The target is a DUF4327 domain-containing protein from Cyanophyceae.

Target sequence: MDTAVKYDIEFIKDEARQLVSKGVVNRQQPIYTLCKYVSEREWPLFELELEKNEFLLRDRIIDLLSHERWEED

Starting nanobody: DVQLVESGGGLVQPGGSLRLSCAASGRTFDVHAMGWFRQAPGKEREFIGAIYLSSGNTYYALSEYGRFTISRDNSKNTLYLQMNSLRPEDTAVYYCAAAWLIRTLLRGEETYWGQGTLVTVSS

Folding the sequences together gives this model.
Amino acid sequence: MDTAVKYDIEFIKDEARQLVSKGVVNRQQPIYTLCKYVSEREWPLFELELEKNEFLLRDRIIDLLSHERWEED
Amino acid sequence: DVQLVESGGGLVQPGGSLRLSCAASGRTFDVHAMGWFRQAPGKEREFIGAIYLSSGNTYYALSEYGRFTISRDNSKNTLYLQMNSLRPEDTAVYYCAAAWLIRTLLRGEETYWGQGTLVTVSS
């Protein structure tokens, strides 16, 4: 079931939003911090999709979540 | 803490349509994702699709061919599964599930499950 869902950029953004909402990661942290919460099998798929969409792993999670109102949190 | 109750199952003829409902109640504040699974007799549970409640974005199994649609009613904490063009192969117990991530939902970790509703597609 590890490929049951397409790992597109919108899915990655949604997953990151939930991790931030739960408080397990911070919007100011680098995108690569997400690897702690993604399995070894899934992470290469996340990296590939991030690269396709021109995100760098050292960019901040807030950059990934553009148009979010995280400053109010 | 979270209870999920499916309804809407029954007997339907091939080519027919059916809408399943899943009512969520209890301590739902940590529920961020909901989805549908099914299990035919003697087979493994199969993922159908899921939705993130915050964005409203839906994500379907790669094997899904567009006959099933997931939606929700925010005012009633209700998830729907619209099934069209039903075939005998769709006969299964359909389960609603809830979790904080779709990925955890897919693994069945920290996931709440309903009791299931039986759908029988037969002429």

All structures and binding effects described here are computed, not measured.

## Trial 1: Polar contacts in CDR1 and CDR2

Swapping His32Leu + Asn57Thr into the nanobody is predicted to impair binding relative to the starting design, our first reference. The binder's His32 hydrogen-bonds to target Gln18, and its Asn57 to target Asp14. The variant cannot be placed reliably, but leucine's side chain cannot hydrogen-bond, and threonine may lack asparagine's reach.

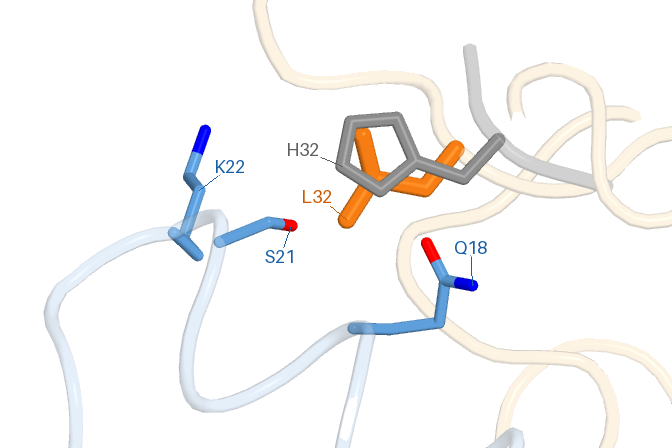
His32Leu beside target Gln18, Ser21 and Lys22, with the old side chain gray, the new one orange and target residues blue. Throughout, dashed lines are the polar contacts of just the one model drawn; the description keeps to bonds found in a majority of the models.

## Trial 2: One longer, one shorter

Ser55Lys + Leu106Val comes out behind in the prediction. In the reference, Ser55 in CDR2 hydrogen-bonds to target Asp14, while Leu106 in CDR3 rests against target Ala4. Lysine looks like a natural partner for aspartate, but with no trustworthy structure for the variant, the cause stays open.

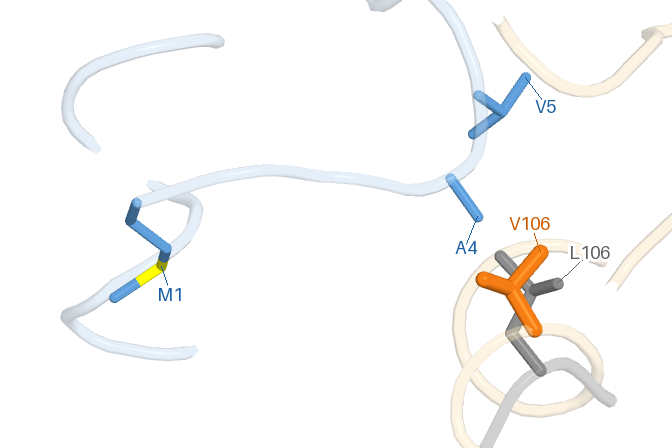
Leu106Val near target Met1, Ala4 and Val5.

## Trial 3: From aromatic to branched

With Tyr59Ile + Trp100Val, predicted affinity falls sharply. The binder's Tyr59, in CDR2, lies against target Val5 and Phe11 and hydrogen-bonds to Asp14 and the Glu10 backbone. Its Trp100, in CDR3, covers target Leu19 and Lys22. The new binding mode is uncertain, though these smaller, nonpolar side chains probably sacrifice both surface and hydrogen bonds.

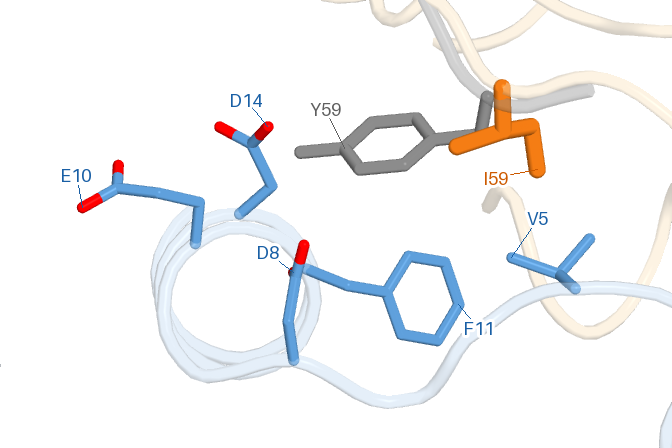
Tyr59Ile laid onto the reference pose, near target Val5, Glu10, Phe11 and Asp14.

## Trial 4: Reshaping CDR3

Ala99Gly + Ile102Leu is predicted to improve binding and becomes the reference. Binder position 99 has no steady target contact before or after. Leu102 keeps isoleucine's contact with target Phe11 and adds a backbone hydrogen bond to target Glu15.

Elsewhere in the binder, Tyr59 gains a hydrogen bond to the target's Phe11 backbone. Trp100 now touches target Gln18 and bonds to it through its own backbone, while Ser54 loses its bond to that glutamine. Glycine's flexibility, leucine's different branching, or both may help the loop settle.

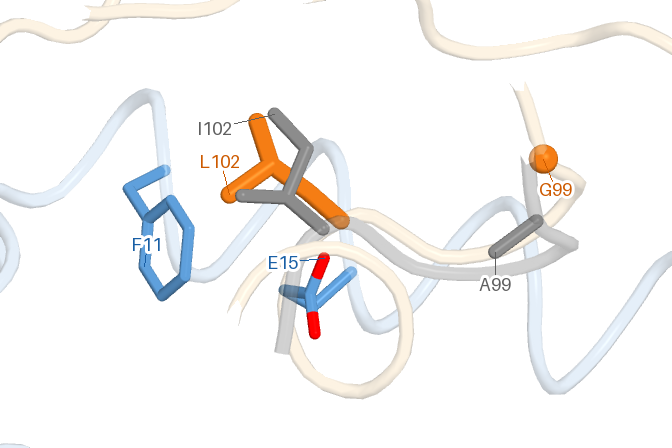
Ala99Gly + Ile102Leu with target Phe11 and Glu15.

## Trial 5: A positive charge in CDR2

The predicted effect of Asn57Ser + Tyr59Arg is strongly negative. Both original residues hydrogen-bond to target Asp14, and the tyrosine also lies against target Val5 and Phe11. No dependable complex emerges. Serine may be too short, and a flexible arginine may replace the ring poorly despite the nearby acids.

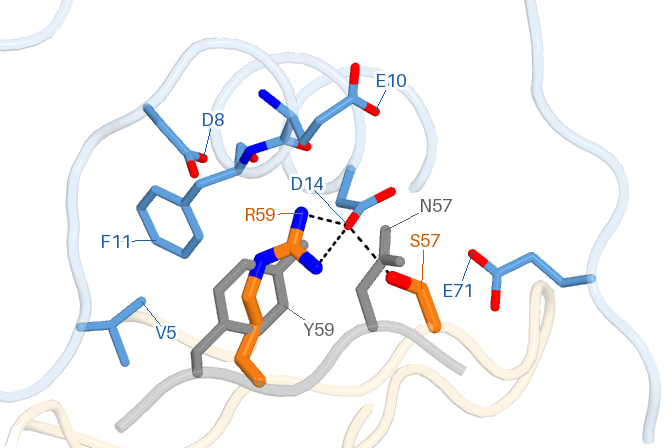
Asn57Ser + Tyr59Arg near target Val5, Glu10, Phe11 and Asp14.

## Trial 6: Close chemical relatives

Tyr52Phe + Arg103Lys comes out far behind in the prediction. The binder's Tyr52, in CDR2, sits against target Asp14, Glu15 and Gln18, hydrogen-bonding to Glu15. Its Arg103, in CDR3, forms salt bridges with target Glu15 and Glu42, bonds to the Tyr37 backbone, and touches Phe11, Val38 and Phe46.

The variant's placement is unresolved. Phenylalanine lacks the hydroxyl and lysine the flat guanidinium group, so even conservative swaps could disrupt this network.

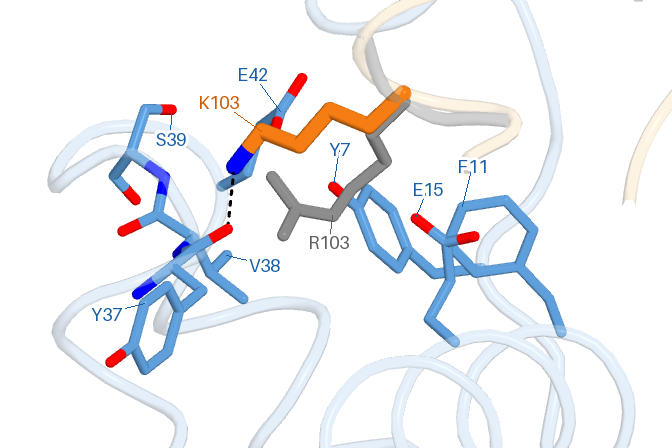
Arg103Lys among target Phe11, Glu15, Tyr37, Val38 and Glu42.

## Trial 7: Arginine and a reversion

Predicted affinity falls steeply with Tyr52Arg + Leu102Ile. Arginine replaces the ring lying along the target helix at Asp14, Glu15 and Gln18, and may fit badly despite its complementary charge. Restoring isoleucine might also cost the backbone bond to target Glu15, but the modelled complex is too uncertain to tell.

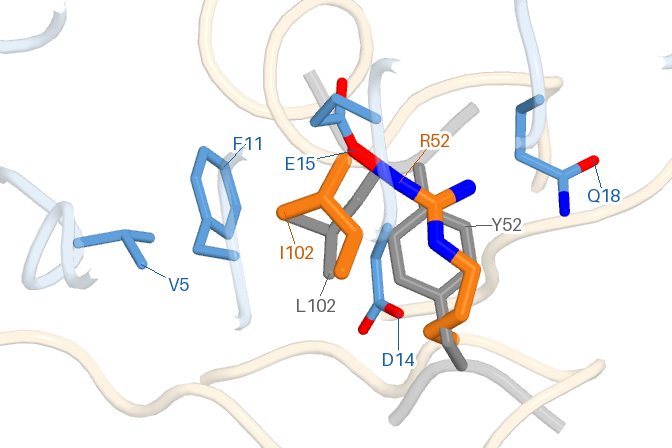
Tyr52Arg + Leu102Ile near target Phe11, Asp14, Glu15 and Gln18.

## Trial 8: Opposite charges in CDR2

Ser55Lys + Tyr59Glu is predicted to impair binding severely. Both swaps replace hydrogen-bond partners of target Asp14, and the variant finds no convincing position. Glutamate plausibly carries a double cost: it removes the ring and brings negative charge toward target Glu10 and Asp14.

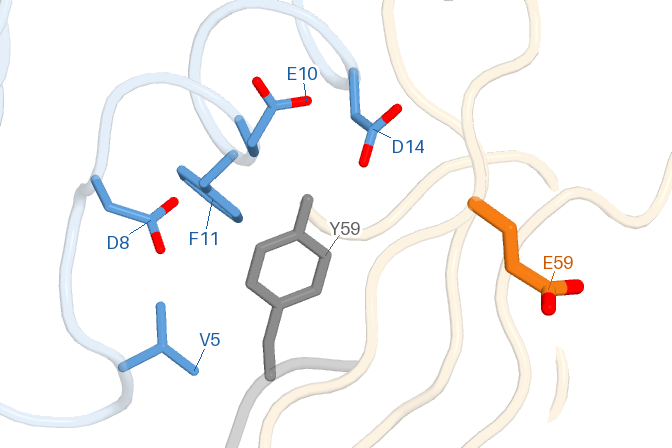
Tyr59Glu laid onto the reference pose, near target Asp8, Glu10, Phe11 and Asp14.

## Trial 9: Smaller residues at 59 and 103

For Tyr59Ile + Arg103Gly, the predicted effect is negative. The binder's Ile59 still meets target Val5 and Phe11 but loses tyrosine's hydrogen bonds. Gly103 gives up arginine's packing and salt bridges, making only a backbone bond to target Glu15.

The nanobody shifts: its Phe47 reaches target Thr3 and its Leu101 reaches Leu19, while its Leu106 leaves Ala4. The new contacts apparently do not repay the losses.

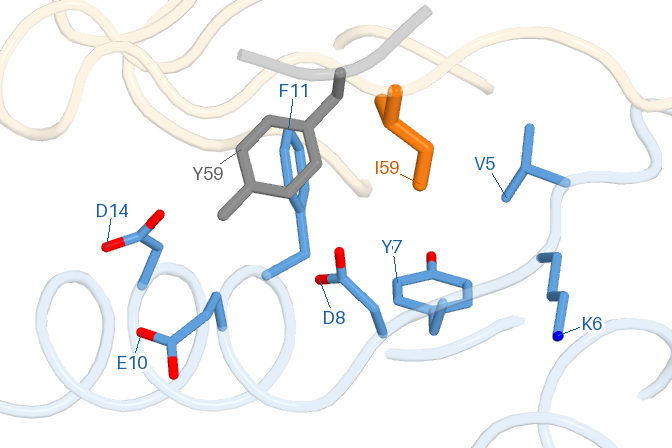
Tyr59Ile with target Val5, Glu10, Phe11 and Asp14.

## Trial 10: One ring in, one out

Ser55Tyr + Trp100Ser has a large negative predicted effect. A bulky ring replaces the serine bonded to target Asp14, and a small serine replaces the tryptophan lying against target Gln18 and Lys22. Crowding or lost packing could be responsible, but no reliable structure is available to distinguish them.

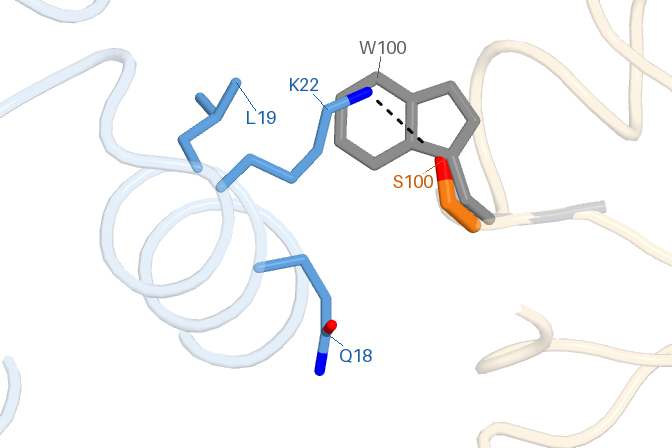
Trp100Ser beside target Gln18, Leu19 and Lys22.

## Trial 11: Two basic side chains

In the prediction, Tyr52Arg + Leu102Lys comes out far behind. Both outgoing residues hydrogen-bond to target Glu15, leucine through its backbone, and leucine also touches target Phe11. The new contacts are unclear, but burying charges is costly, and a nearby acid may not compensate.

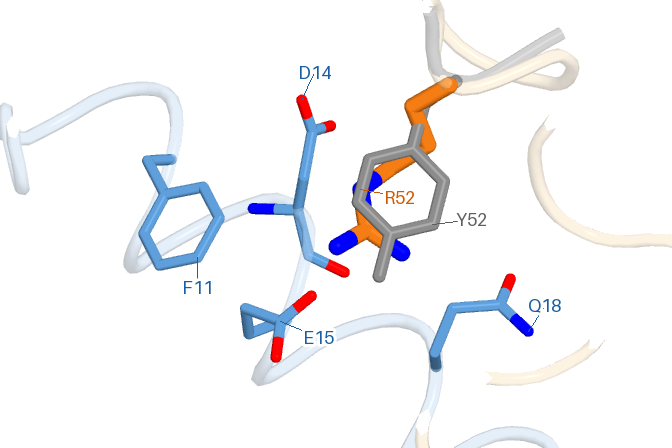
Tyr52Arg laid onto the reference pose, near target Phe11, Asp14, Glu15 and Gln18.

## Trial 12: Less polar loops

Predicted affinity rises with Tyr52Pro + Ser54Gly + Arg103Leu, and all three swaps enter the reference. The binder's Pro52 still touches target Asp14 and Gln18 but loses Glu15. Position 54 remains without steady contact. Leu103 gives up the salt bridges and the bond to target Tyr37, yet nestles among target Tyr7, Phe11, Glu15, Val38, Glu42 and Phe46. This patch is rich in aromatic and nonpolar residues, so leucine may fill it without arginine's cost of shedding water, although no swap can be credited alone.

Other binder contacts rearrange. Val31 gains a backbone bond to target Lys22, Leu53 meets target Gln18, and Tyr59 leans against target Asp14. Meanwhile, His32, Ser55 and Leu62 let go of target Gln18, Asp14 and Lys6, respectively.

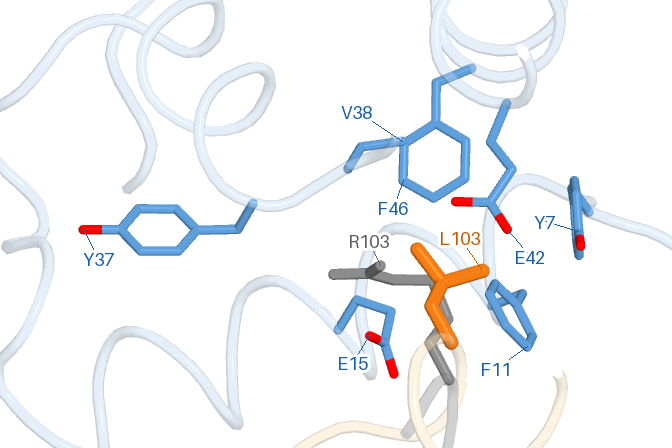
Arg103Leu among target Tyr7, Phe11, Glu15, Val38, Glu42 and Phe46.

## Trial 13: Polar groups along the helix

Pro52Asn + Leu101His is predicted to impair binding. The binder's Asn52 keeps target Asp14 but loses Gln18, while His101 gains a hydrogen bond to target Glu15 and loses Leu19. Binder His32 and Ser55 regain their contacts, but the recent gains at Val31, Leu53 and Tyr59 disappear. Close packing may matter more here than added polar groups.

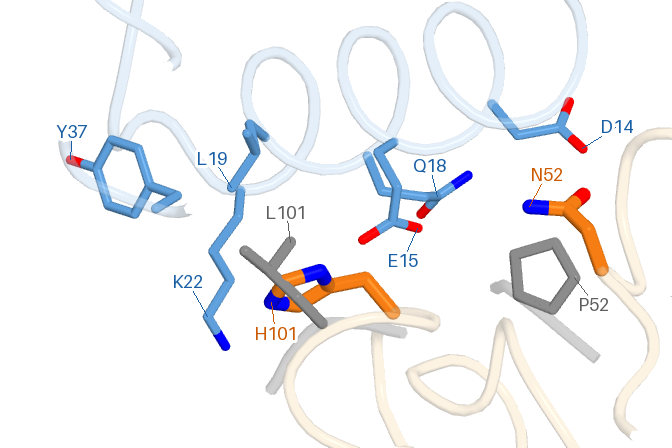
Pro52Asn + Leu101His with target Asp14, Glu15, Gln18 and Leu19.

## Trial 14: Two CDR3 leucines

With Leu103Gln + Leu106Tyr, predicted affinity falls a long way. The binder's Leu103 occupies the target's aromatic patch, and its Leu106 now touches target Val5 and Phe11. The variant has no well-defined fit. Glutamine may be too polar for the first site, or tyrosine too large for the second.

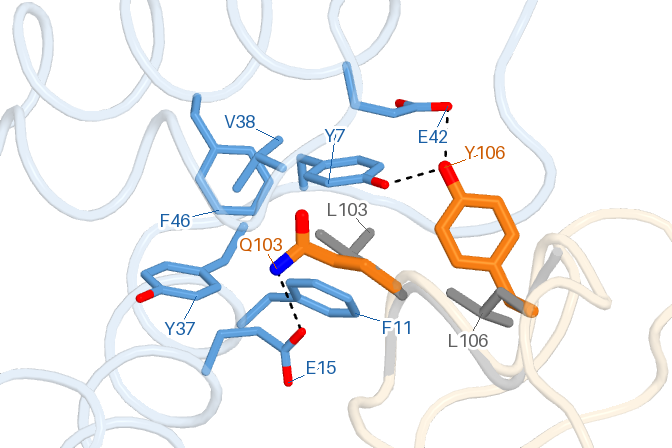
Leu103Gln + Leu106Tyr near target Tyr7, Phe11, Val38 and Phe46.

## Trial 15: Neighbors in CDR3

Leu101Phe + Leu102Thr comes out behind in the prediction. The binder's Phe101 leaves target Glu15 but reaches Lys22 and Val24. Thr102 keeps target Phe11 and the backbone bond to Glu15, adding hydrogen bonds to Glu15 and Gln18.

These gains do not explain the result. Losses elsewhere may contribute, as binder Pro52, Leu62 and Trp100 stop packing against target Gln18, Ala4 and Leu19, respectively.

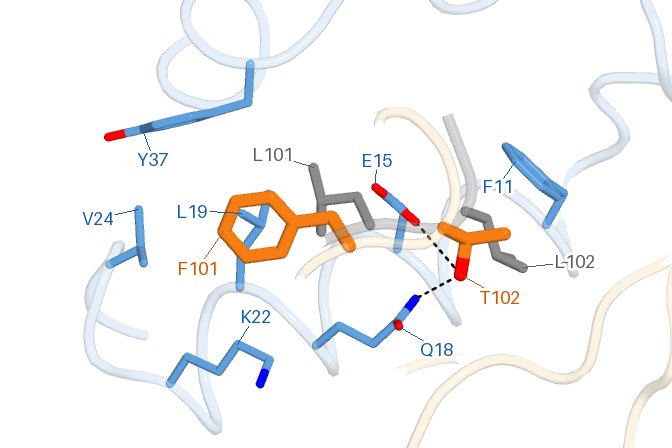
Leu101Phe + Leu102Thr with target Phe11, Glu15, Gln18, Lys22 and Val24.

## Trial 16: Revisiting 57 and 59

The predicted effect of Asn57Lys + Tyr59His is positive, making this the reference. The binder's Lys57 loses asparagine's side-chain bond to target Asp14, keeps the backbone one, and lies against target Glu10. His59 loses tyrosine's bonds to the target backbone, but touches Glu10 and Phe11 and still hydrogen-bonds to Asp14. Binder Leu62 also regains target Lys6.

Unlike isoleucine, arginine or glutamate, histidine preserves a hydrogen-bonding ring at 59. Lysine may suit the acidic surroundings too, though no salt bridge appears.

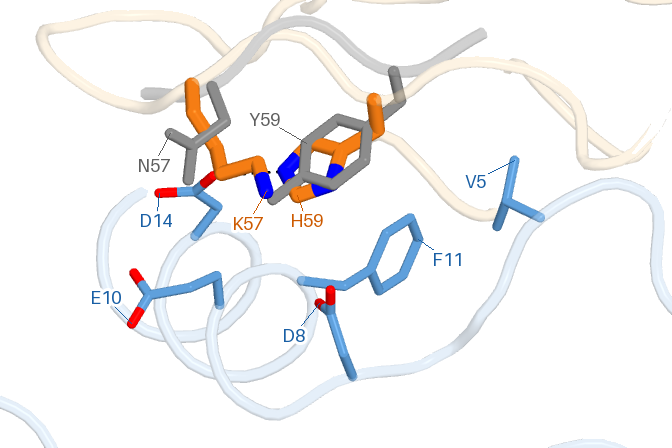
Asn57Lys + Tyr59His beside target Glu10, Phe11 and Asp14.

## What this target wants

The best design carries Tyr52Pro + Ser54Gly + Asn57Lys + Tyr59His + Ala99Gly + Ile102Leu + Arg103Leu and comes out far ahead of the start in the prediction.

Final sequence: DVQLVESGGGLVQPGGSLRLSCAASGRTFDVHAMGWFRQAPGKEREFIGAIPLGSGKTHYALSEYGRFTISRDNSKNTLYLQMNSLRPEDTAVYYCAAGWLLLTLLRGEETYWGQGTLVTVSS

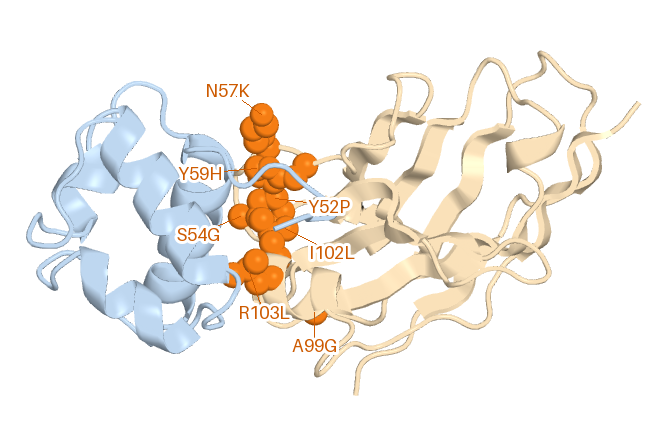
The final complex, with the target pale blue, the binder pale orange and the changed side chains as orange spheres.

In this confidently modelled interface, the predictions favor a hydrophobic CDR3. Binder Leu101 and Leu102 follow the target helix from Phe11 to Leu19, Leu103 fills the aromatic patch, and Leu106 covers target Val5 and Phe11. Flanking them, the large Trp100 meets target Lys22 and Val24, and Arg107 forms a salt bridge with target Glu42.

In CDR2, they favor a compact proline at 52, lysine at 57, and a ring at 59 that can hydrogen-bond to target Asp14. The binder's framework Leu62, never varied, holds the target's Ala4 to Lys6 stretch.

Because swaps always come in groups, individual preferences remain inferences. The predictions disfavor designs that shrink Trp100, remove the ring at 59, make the CDR3 leucines polar, or put arginine at 52 or lysine at 55, however inviting the target's acidic residues look.